# Fitting a nanobody to a Rieske domain-containing protein

The surface this nanobody covers on its target, a Rieske domain-containing protein, centers on a short helix bearing a leucine and an isoleucine. An arginine precedes the helix, an acidic loop follows it, and nearby strands and turns complete the patch.

Target sequence: MFIALERLINLDEGYRRSFQVAGRSLLLLVVEGQPVLLENRCPHQGASLHDASLQGRVLRCARHGVEFDLRSGQALNAQCTGLSLLHTAYDGDRIGVDL

Starting nanobody: QVQLQESGGGLVQAGGSLKLSCTASGLISSLQLMGWFRQIARKKREFVASIRVKSGRTNYLDSVKGRFIISRDDAKNTLYLQMNSLKPEDTAVYYCAAFRRYYDYSDDGDKTYWGQGTQVTVSS

The predicted pose of the binder on its target:
């Protein structure tokens, strides 16, 4: 089932928005022109990633400073599970997710 | 208005290449994003690739990354899609699209313009 999140025209560099979808909090980012969709929950201790800082493709959780690579989802400076990255889906001029 | 005129479709064998073109005319100075989409009959129109007009940043459908290259010639107002290593599953009508951002509550807000489409058929 496709769930639309955003229009393609709105996906400018630096885009960041959270969505509540099917009981999940999702975070959509645009980094270096590429959309990245992930669960909006730091794997370390569950903090929201909405206010995380971003340097290149490294997302740094604001609560404890755990850093994650956005391509792989892997934690870079802590031993925890990685980000939950989701595949984006498309329908016409909309980006979203198939759940 | 914006008018989009596609060309370059056709029949090609699997593994082959095609280059699609799309010339934009009309009120094109406000366009911010251009892209290619494809559609098999009775299915949704699938995003293939996009390019930001000013920055040149690109985005691709995962299944075409590394095989397709979107580009734009600013002087000719022409969008291209170089399609390499074509597979039968790439068979579709390919549409050019251009996007204008909505800046206020006027009836001339955000708009998507579509070409009429060009058929690409990849035989096995």
């Amino acid at each position: 089932m496709f769930i639309a999140l955003e229009r393609l025209i709105n996906l400018d560099e630096g885009y960041r928005r959270s969505f509540q979808v099917a009981g999940r909090s999702l975070l959509l980012l645009v980094v270096e022109g590429q959309p990245v969709l992930l669960e909006n929950r730091c794997p370390h201790q569950g903090a929201s990633l909405h206010d995380a800082s971003l340097q290149g493709r490294v997302l740094r959780c604001a609560r404890h400073g755990v850093e994650f690579d956005l391509r792989s989802g892997q934690a870079l400076n802590a031993q925890c599970t990685g980000l939950s990255l989701l595949h984006t889906a498309y329908d016409g001029d909309r980006i979203g997710v198939d759940l | 208005q914006v008018q989009l005129q596609e060309s370059g479709g056709g029949l090609v064998q699997a593994g082959g290449s095609l280059k699609l073109s799309c010339t934009a005319s009309g009120l094109i100075s406000s366009l911010q994003l251009m892209g290619w989409f494809r559609q098999i009959a009775r299915k949704k129109r699938e995003f293939v690739a996009s390019i930001r007009v000013k920055s040149g940043r690109t985005n691709y459908l995962d299944s075409v990354k590394g095989r397709f290259i979107i580009s734009r010639d600013d002087a000719k107002n022409t969008l291209y899609l170089q399609m390499n290593s074509l597979k039968p599953e790439d068979t579709a009508v390919y549409y050019c699209a251009a996007f204008r951002r909505y800046y206020d509550y006027s009836d001339d807000g955000d708009k998507t313009y579509w070409g009429q489409g060009t058929q690409v058929t990849v035989s096995s």

At the outset, the binder's framework residues Phe37 and Phe47 rest against target Leu8, while its CDR1 and CDR3 loops meet target Ile9. In CDR2, Arg52 and Arg57 pair with target Asp12 and Glu13, respectively.

All structures and outcomes here are computed predictions, not experimental measurements. Each step changes the parent sequence, meaning the best design so far. Residues belong to the binder unless marked as the target's.

## 1. What does D107P do?

Prediction: The variant scores about level with the parent sequence, which is kept. Neither aspartate nor proline at this CDR3 position makes a lasting contact with the target, which may explain the tolerance. Elsewhere, Arg57 slips away from target Glu32 and Gly33.

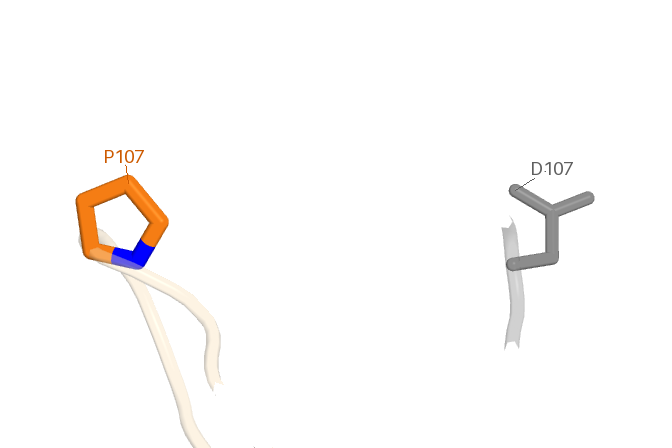
D107P, with the old binder laid onto the new pose, the old side chain gray and the new one orange; target residues, blue in close-ups, are too distant to appear here. The close-ups each come from a single predicted structure, whose polar contacts are dashed; the discussion ignores those that don't recur across predictions.

## 2. How does F99I fare?

Prediction: F99I is predicted to strengthen binding, and it joins the parent sequence. In CDR3, Phe99 lies against target Ile9 and Asp93, whereas the smaller isoleucine touches only Ile9. A branched aliphatic side chain may suit this hydrophobic spot better than a ring pressed against an acid.

The neighbors adjust too. Arg52 gains contact with target Ile9 as Leu33 loses it, and Arg101 gives up its hydrogen bond to the Ile9 backbone and its salt bridge to target Asp12.

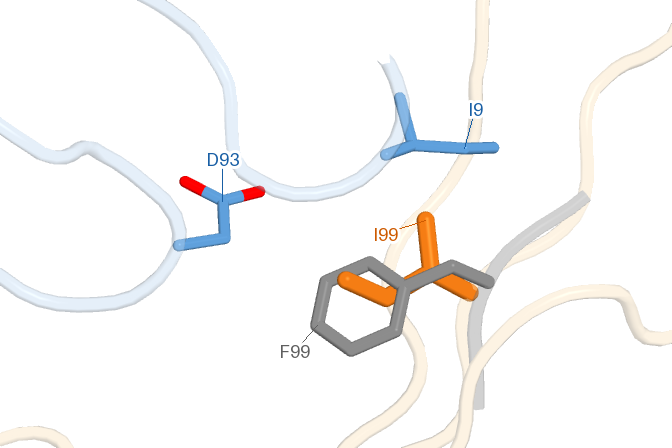
F99I beside target Ile9 and Asp93.

## 3. What happens with L33F+N59P+R101I?

Prediction: The combination scores below the parent sequence and is dropped. The nanobody adopts a different pose. In CDR1, Phe33 keeps leucine's contact with target Leu8 and adds target Tyr90, Asp91 and Gly92, while Pro59 in CDR2 also meets Gly92. Position 101 leaves target Ile9 and Asn10 for Tyr90. Losing that hold on the helix may matter, but no single change can be blamed.

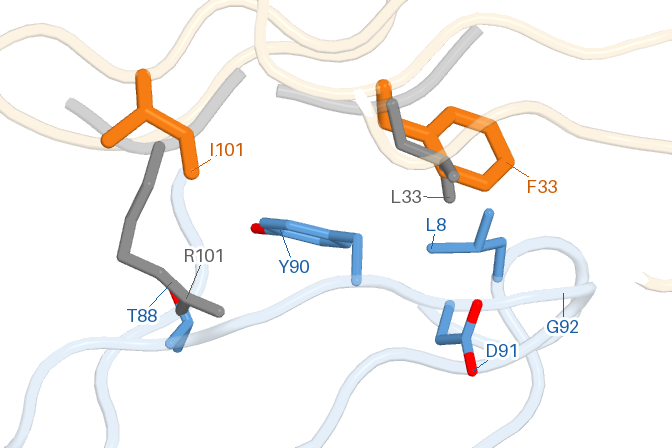
L33F and R101I near target Leu8, Tyr90, Asp91 and Gly92, with the old binder laid onto the new pose.

## 4. What is the effect of R52W?

Prediction: R52W is predicted to weaken binding, so arginine stays. Arg52 donates hydrogen bonds to the backbone of target Leu8, Ile9 and Leu11 and forms a salt bridge with target Asp12. Tryptophan lies along the same stretch but makes none of these bonds. The end of the helix appears to favor a positive hydrogen-bond donor over aromatic bulk.

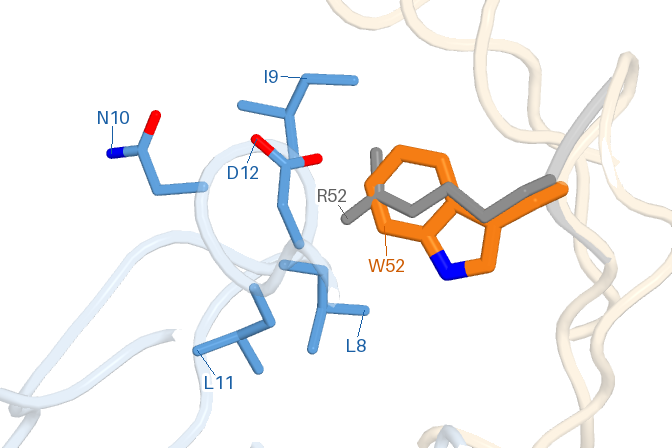
R52W against target Leu8 through Asp12.

## 5. How does R57P+I99T+T112I compare?

Prediction: The predicted effect is strongly negative, and the changes are discarded. In the parent sequence, Arg57 pairs with target Glu13, Ile99 touches target Ile9, and Thr112 in CDR3 hydrogen-bonds to target Asp93. The changes remove a charge, some hydrophobic surface and the hydroxyl at 112. Any of these could matter, but the variant has no reliable pose to inspect.

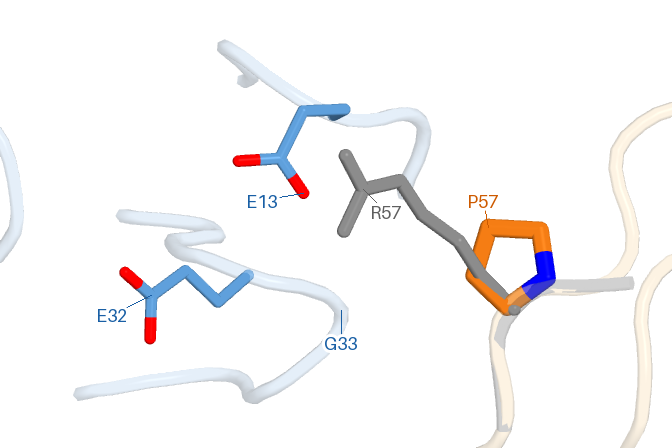
R57P near target Glu13, Glu32 and Gly33, with the variant laid onto the earlier pose.

## 6. What follows from D110N?

Prediction: This change is predicted to impair binding and is not kept. Asp110 in CDR3 forms a salt bridge with target Arg7 and touches target Ile9. Asparagine, similar in size but neutral, retains only the Ile9 contact. Leaving Arg7 without a partner is a plausible cause, although Arg101 also rearranges its bonds.

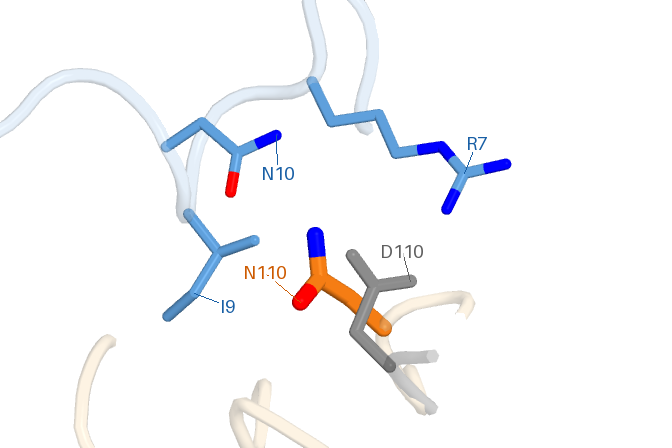
D110N beside target Arg7, Ile9 and Asn10.

## 7. What does R57G+I99T+D110S do?

Prediction: It scores far below the parent sequence and is set aside. The variant cannot be placed on the target with confidence. Glycine and serine lack the charges that pair with target Glu13 and Arg7, and threonine offers target Ile9 a more polar neighbor, so several losses may add up.

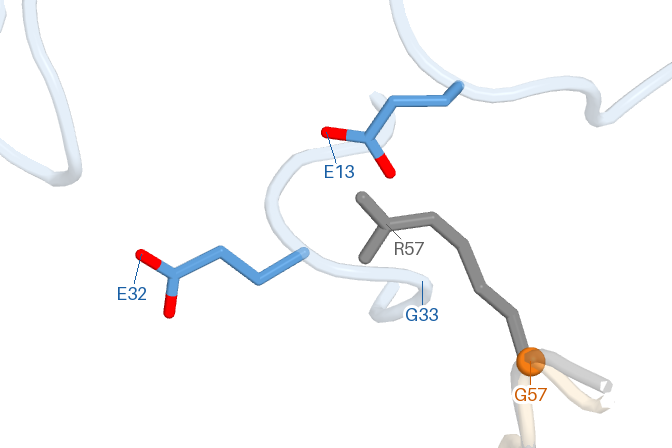
R57G near target Glu13, Glu32 and Gly33, with the variant superimposed on the earlier pose.

## 8. How does R101P fare?

Prediction: R101P alone is predicted to weaken binding sharply, and Arg101 remains. The arginine rests on target Ile9 and hydrogen-bonds to target Asn10, despite sitting near the like charge of target Arg7. Proline cannot donate that bond and may distort CDR3, though no dependable pose emerges to confirm this.

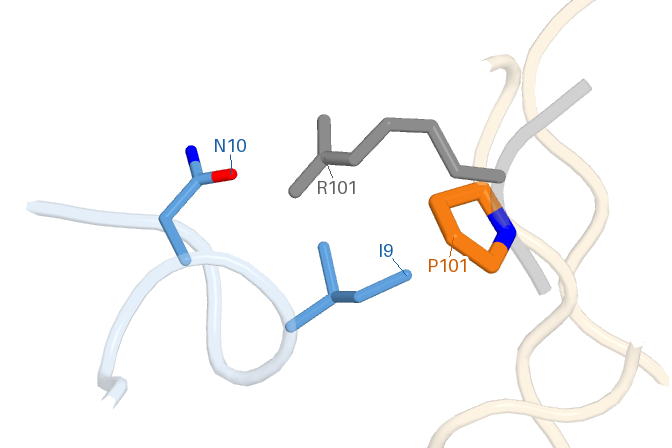
R101P by target Ile9 and Asn10, with the variant laid onto the earlier pose.

## 9. What happens with Q32K+N59T+D107P?

Prediction: The predicted effect is strongly positive, and all three changes enter the parent sequence. In CDR1, Lys32 keeps glutamine's contact with target Ile9 and adds a salt bridge to target Asp12. Where Asn59 only grazes the surface, Thr59 sits against target Gly33 and Pro35 and hydrogen-bonds to the Gly33 backbone. A backbone hydrogen bond to target Gln34 passes from Thr58 to Tyr60.

Pro107 makes no stable contact and has little effect alone in step 1. The other two changes are therefore likelier contributors, but their shares cannot be separated.

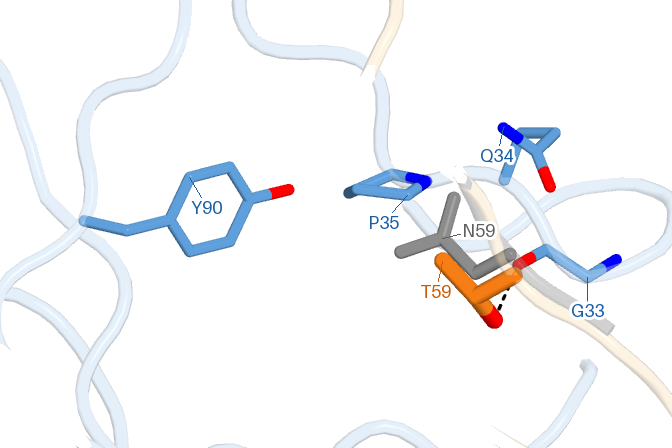
N59T with target Gly33, Gln34, Pro35 and Tyr90.

## 10. What is the effect of R100E+S106D+D110Y?

Prediction: This CDR3 trio scores above the parent sequence and is carried forward. Tyr110 gives up aspartate's salt bridge and spreads across target Arg7, Ile9 and Asp93, while Asp108 takes over the pairing with Arg7. That handover may be why losing Asp110 is tolerated here, unlike in step 6.

Position 100 only brushes target Ile9 before and after, and position 106 has no steady partner. A more negative loop could suit target Arg7, but no change is tested alone.

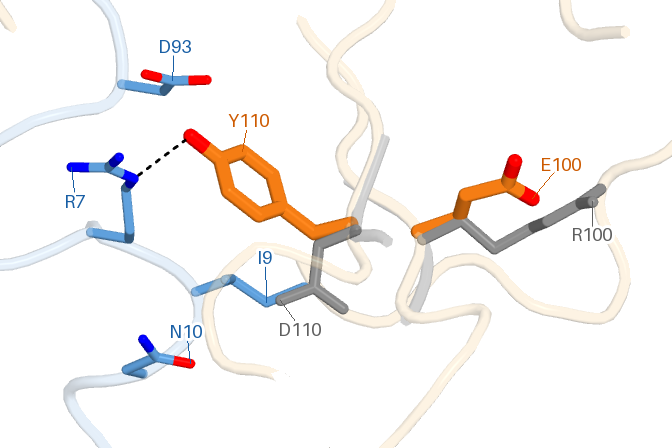
D110Y and R100E with target Arg7, Ile9, Asn10 and Asp93.

## 11. How does R52H+R57Q+Y110F compare?

Prediction: The set is predicted to impair binding severely and is rejected. Both CDR2 arginines go, along with the hydroxyl of Tyr110. Histidine is shorter and mostly neutral, and glutamine is uncharged, so target Asp12 and Glu13 probably lose their salt bridges. The pose is too uncertain to say more.

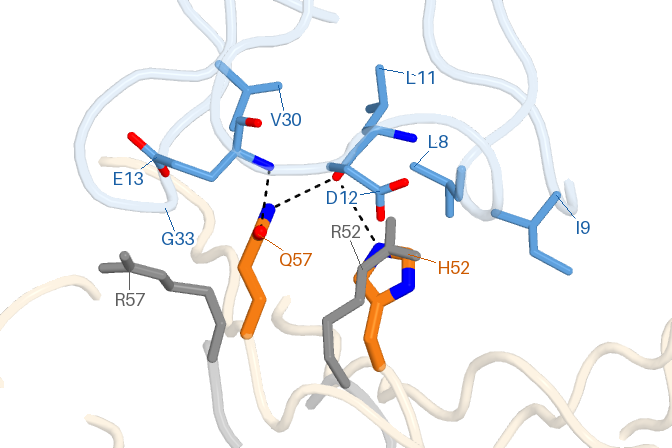
R52H and R57Q with target residues including Leu8, Ile9, Asp12 and Glu13.

## 12. What follows from R57S+T59N+E100R?

Prediction: The variant scores far below the parent sequence, which stands. Ser57 loses the salt bridge to target Glu13 and scarcely reaches target Gly33. Asn59 still touches target Pro35 but lacks threonine's hydrogen bond, and Tyr60 loses its bond to target Gln34. Position 100 stays peripheral, so a loosened grip around CDR2 seems the likeliest explanation.

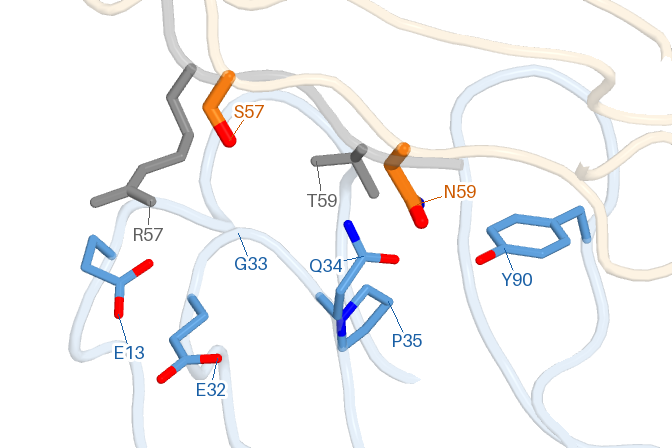
T59N and R57S near target Glu13, Gly33, Gln34 and Pro35.

## 13. What does T59L do?

Prediction: Predicted binding is essentially unchanged, and Thr59 stays. Leucine gives up the hydrogen bond to target Gly33 but touches more surface, adding target Leu11, Val30 and Gln34. Tyr60 and Lys65 gain hydrogen bonds to the target's backbone, while Arg57 leaves target Glu32 and Gly33 and switches its salt bridge from target Glu13 to Asp12. The gains and losses appear to cancel.

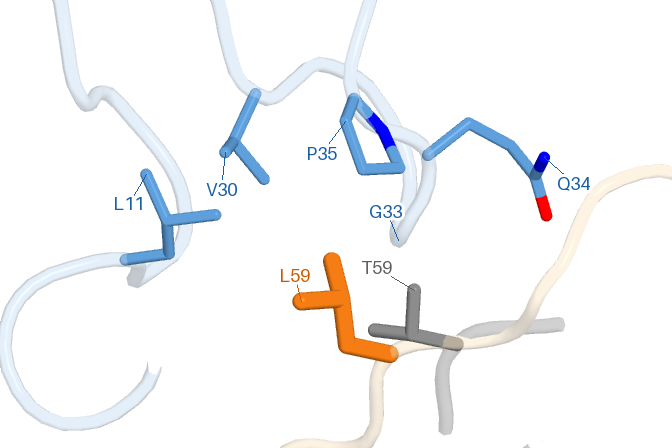
T59L among target Leu11, Val30, Gly33, Gln34 and Pro35.

## 14. How does K32L+R57Y+T59H fare?

Prediction: Binding is predicted to weaken greatly, so none of these changes is kept. Two positive charges disappear near the target's acidic loop, and a bulkier histidine replaces the threonine bonded to target Gly33. A poorer charge match is plausible, but there is no trustworthy pose to show the new contacts.

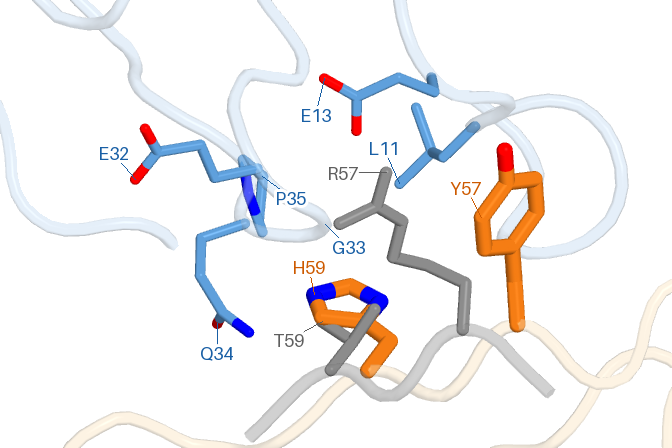
T59H and R57Y near target Glu13, Glu32, Gly33 and Pro35.

## 15. What happens with R52M+R101W+P107H?

Prediction: The predicted effect is large and negative, leaving the parent sequence in place. Methionine cannot reproduce the polar bonds of Arg52, and tryptophan may fit poorly where Arg101 meets target Ile9 and Asn10. Pro107 only skims the target. The variant's placement is unresolved, but the result agrees with steps 4 and 8.

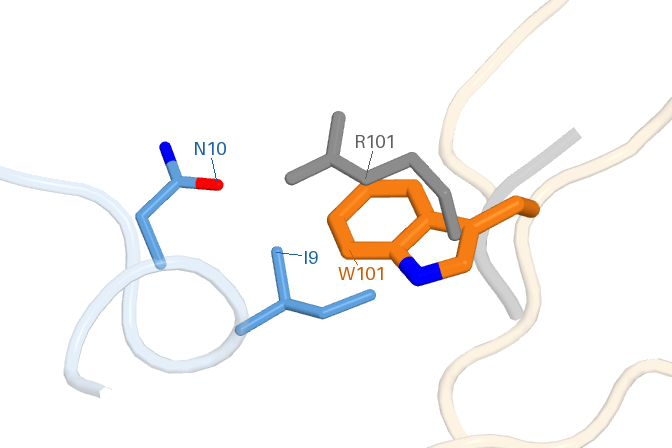
R101W beside target Ile9 and Asn10, with the variant overlaid on the earlier pose.

## 16. What is the effect of R57T+T59N+I99F?

Prediction: It scores far below the parent sequence and is discarded. Thr57 touches target Gly33 but cannot form a salt bridge with target Glu13. As in step 12, the hydrogen bonds from positions 59 and 60 vanish. Phe99 regains contact with target Asp93, and Tyr110 adds a hydrogen bond to it, apparently without making up for those losses.

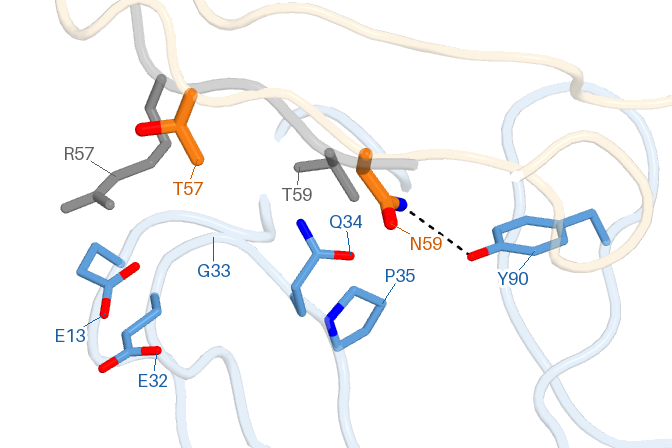
T59N and R57T with target Glu13, Gly33, Gln34 and Pro35.

## 17. How does R57L+Y110F+T112P compare?

Prediction: These changes are predicted to impair binding heavily and are not adopted. Leucine removes the charge facing target Glu13, proline removes the hydroxyl that can bond to target Asp93, and phenylalanine makes position 110 less polar. With no credible pose, the contacts cannot tell us which matters most.

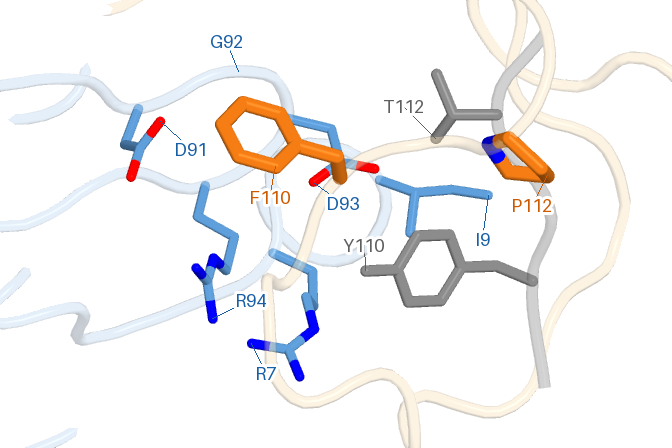
Y110F and T112P near target Arg7, Ile9 and Asp93, with the variant laid onto the earlier pose.

## What this target wants from a binder

The best design comes from step 10 and scores far above the start, with a confidently modelled interface. It carries Q32K+N59T+F99I+R100E+S106D+D107P+D110Y.

Final nanobody: QVQLQESGGGLVQAGGSLKLSCTASGLISSLKLMGWFRQIARKKREFVASIRVKSGRTTYLDSVKGRFIISRDDAKNTLYLQMNSLKPEDTAVYYCAAIERYYDYDPDGYKTYWGQGTQVTVSS

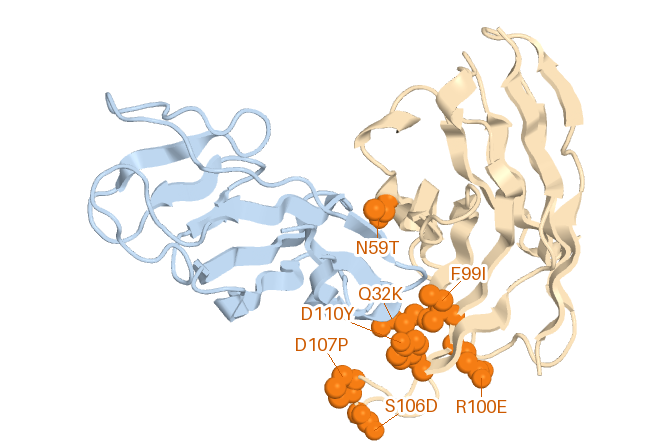
The final complex, with the target pale blue, the binder pale orange and side chains that differ from the start as orange spheres.

The predictions favor nonpolar cover for the target's helix. Leu33, Phe37 and Phe47 surround target Leu8, while Ile99, Tyr110, Lys32 and Arg101 meet target Ile9. At position 99, isoleucine is preferred to phenylalanine. The framework contacts, including a backbone hydrogen bond from Arg45 to target Gly92, persist but go untested.

Around that core, the predictions favor matched charges and hydrogen bonds: Arg52 for the helix backbone and target Asp12, Arg57 for the acidic loop, and Arg101 for target Asn10. Target Arg7 appears to want an acidic partner, at either position 108 or 110. Threonine and leucine serve about equally at position 59, and Thr112 supplies a hydrogen bond to target Asp93.

The predictions argue against tryptophan at 52, proline at 101, and neutralizing Asp110 with nothing else to pair with target Arg7. Every variant lacking Arg57 also scores far below its parent sequence, so keeping it is prudent, although it is never changed alone.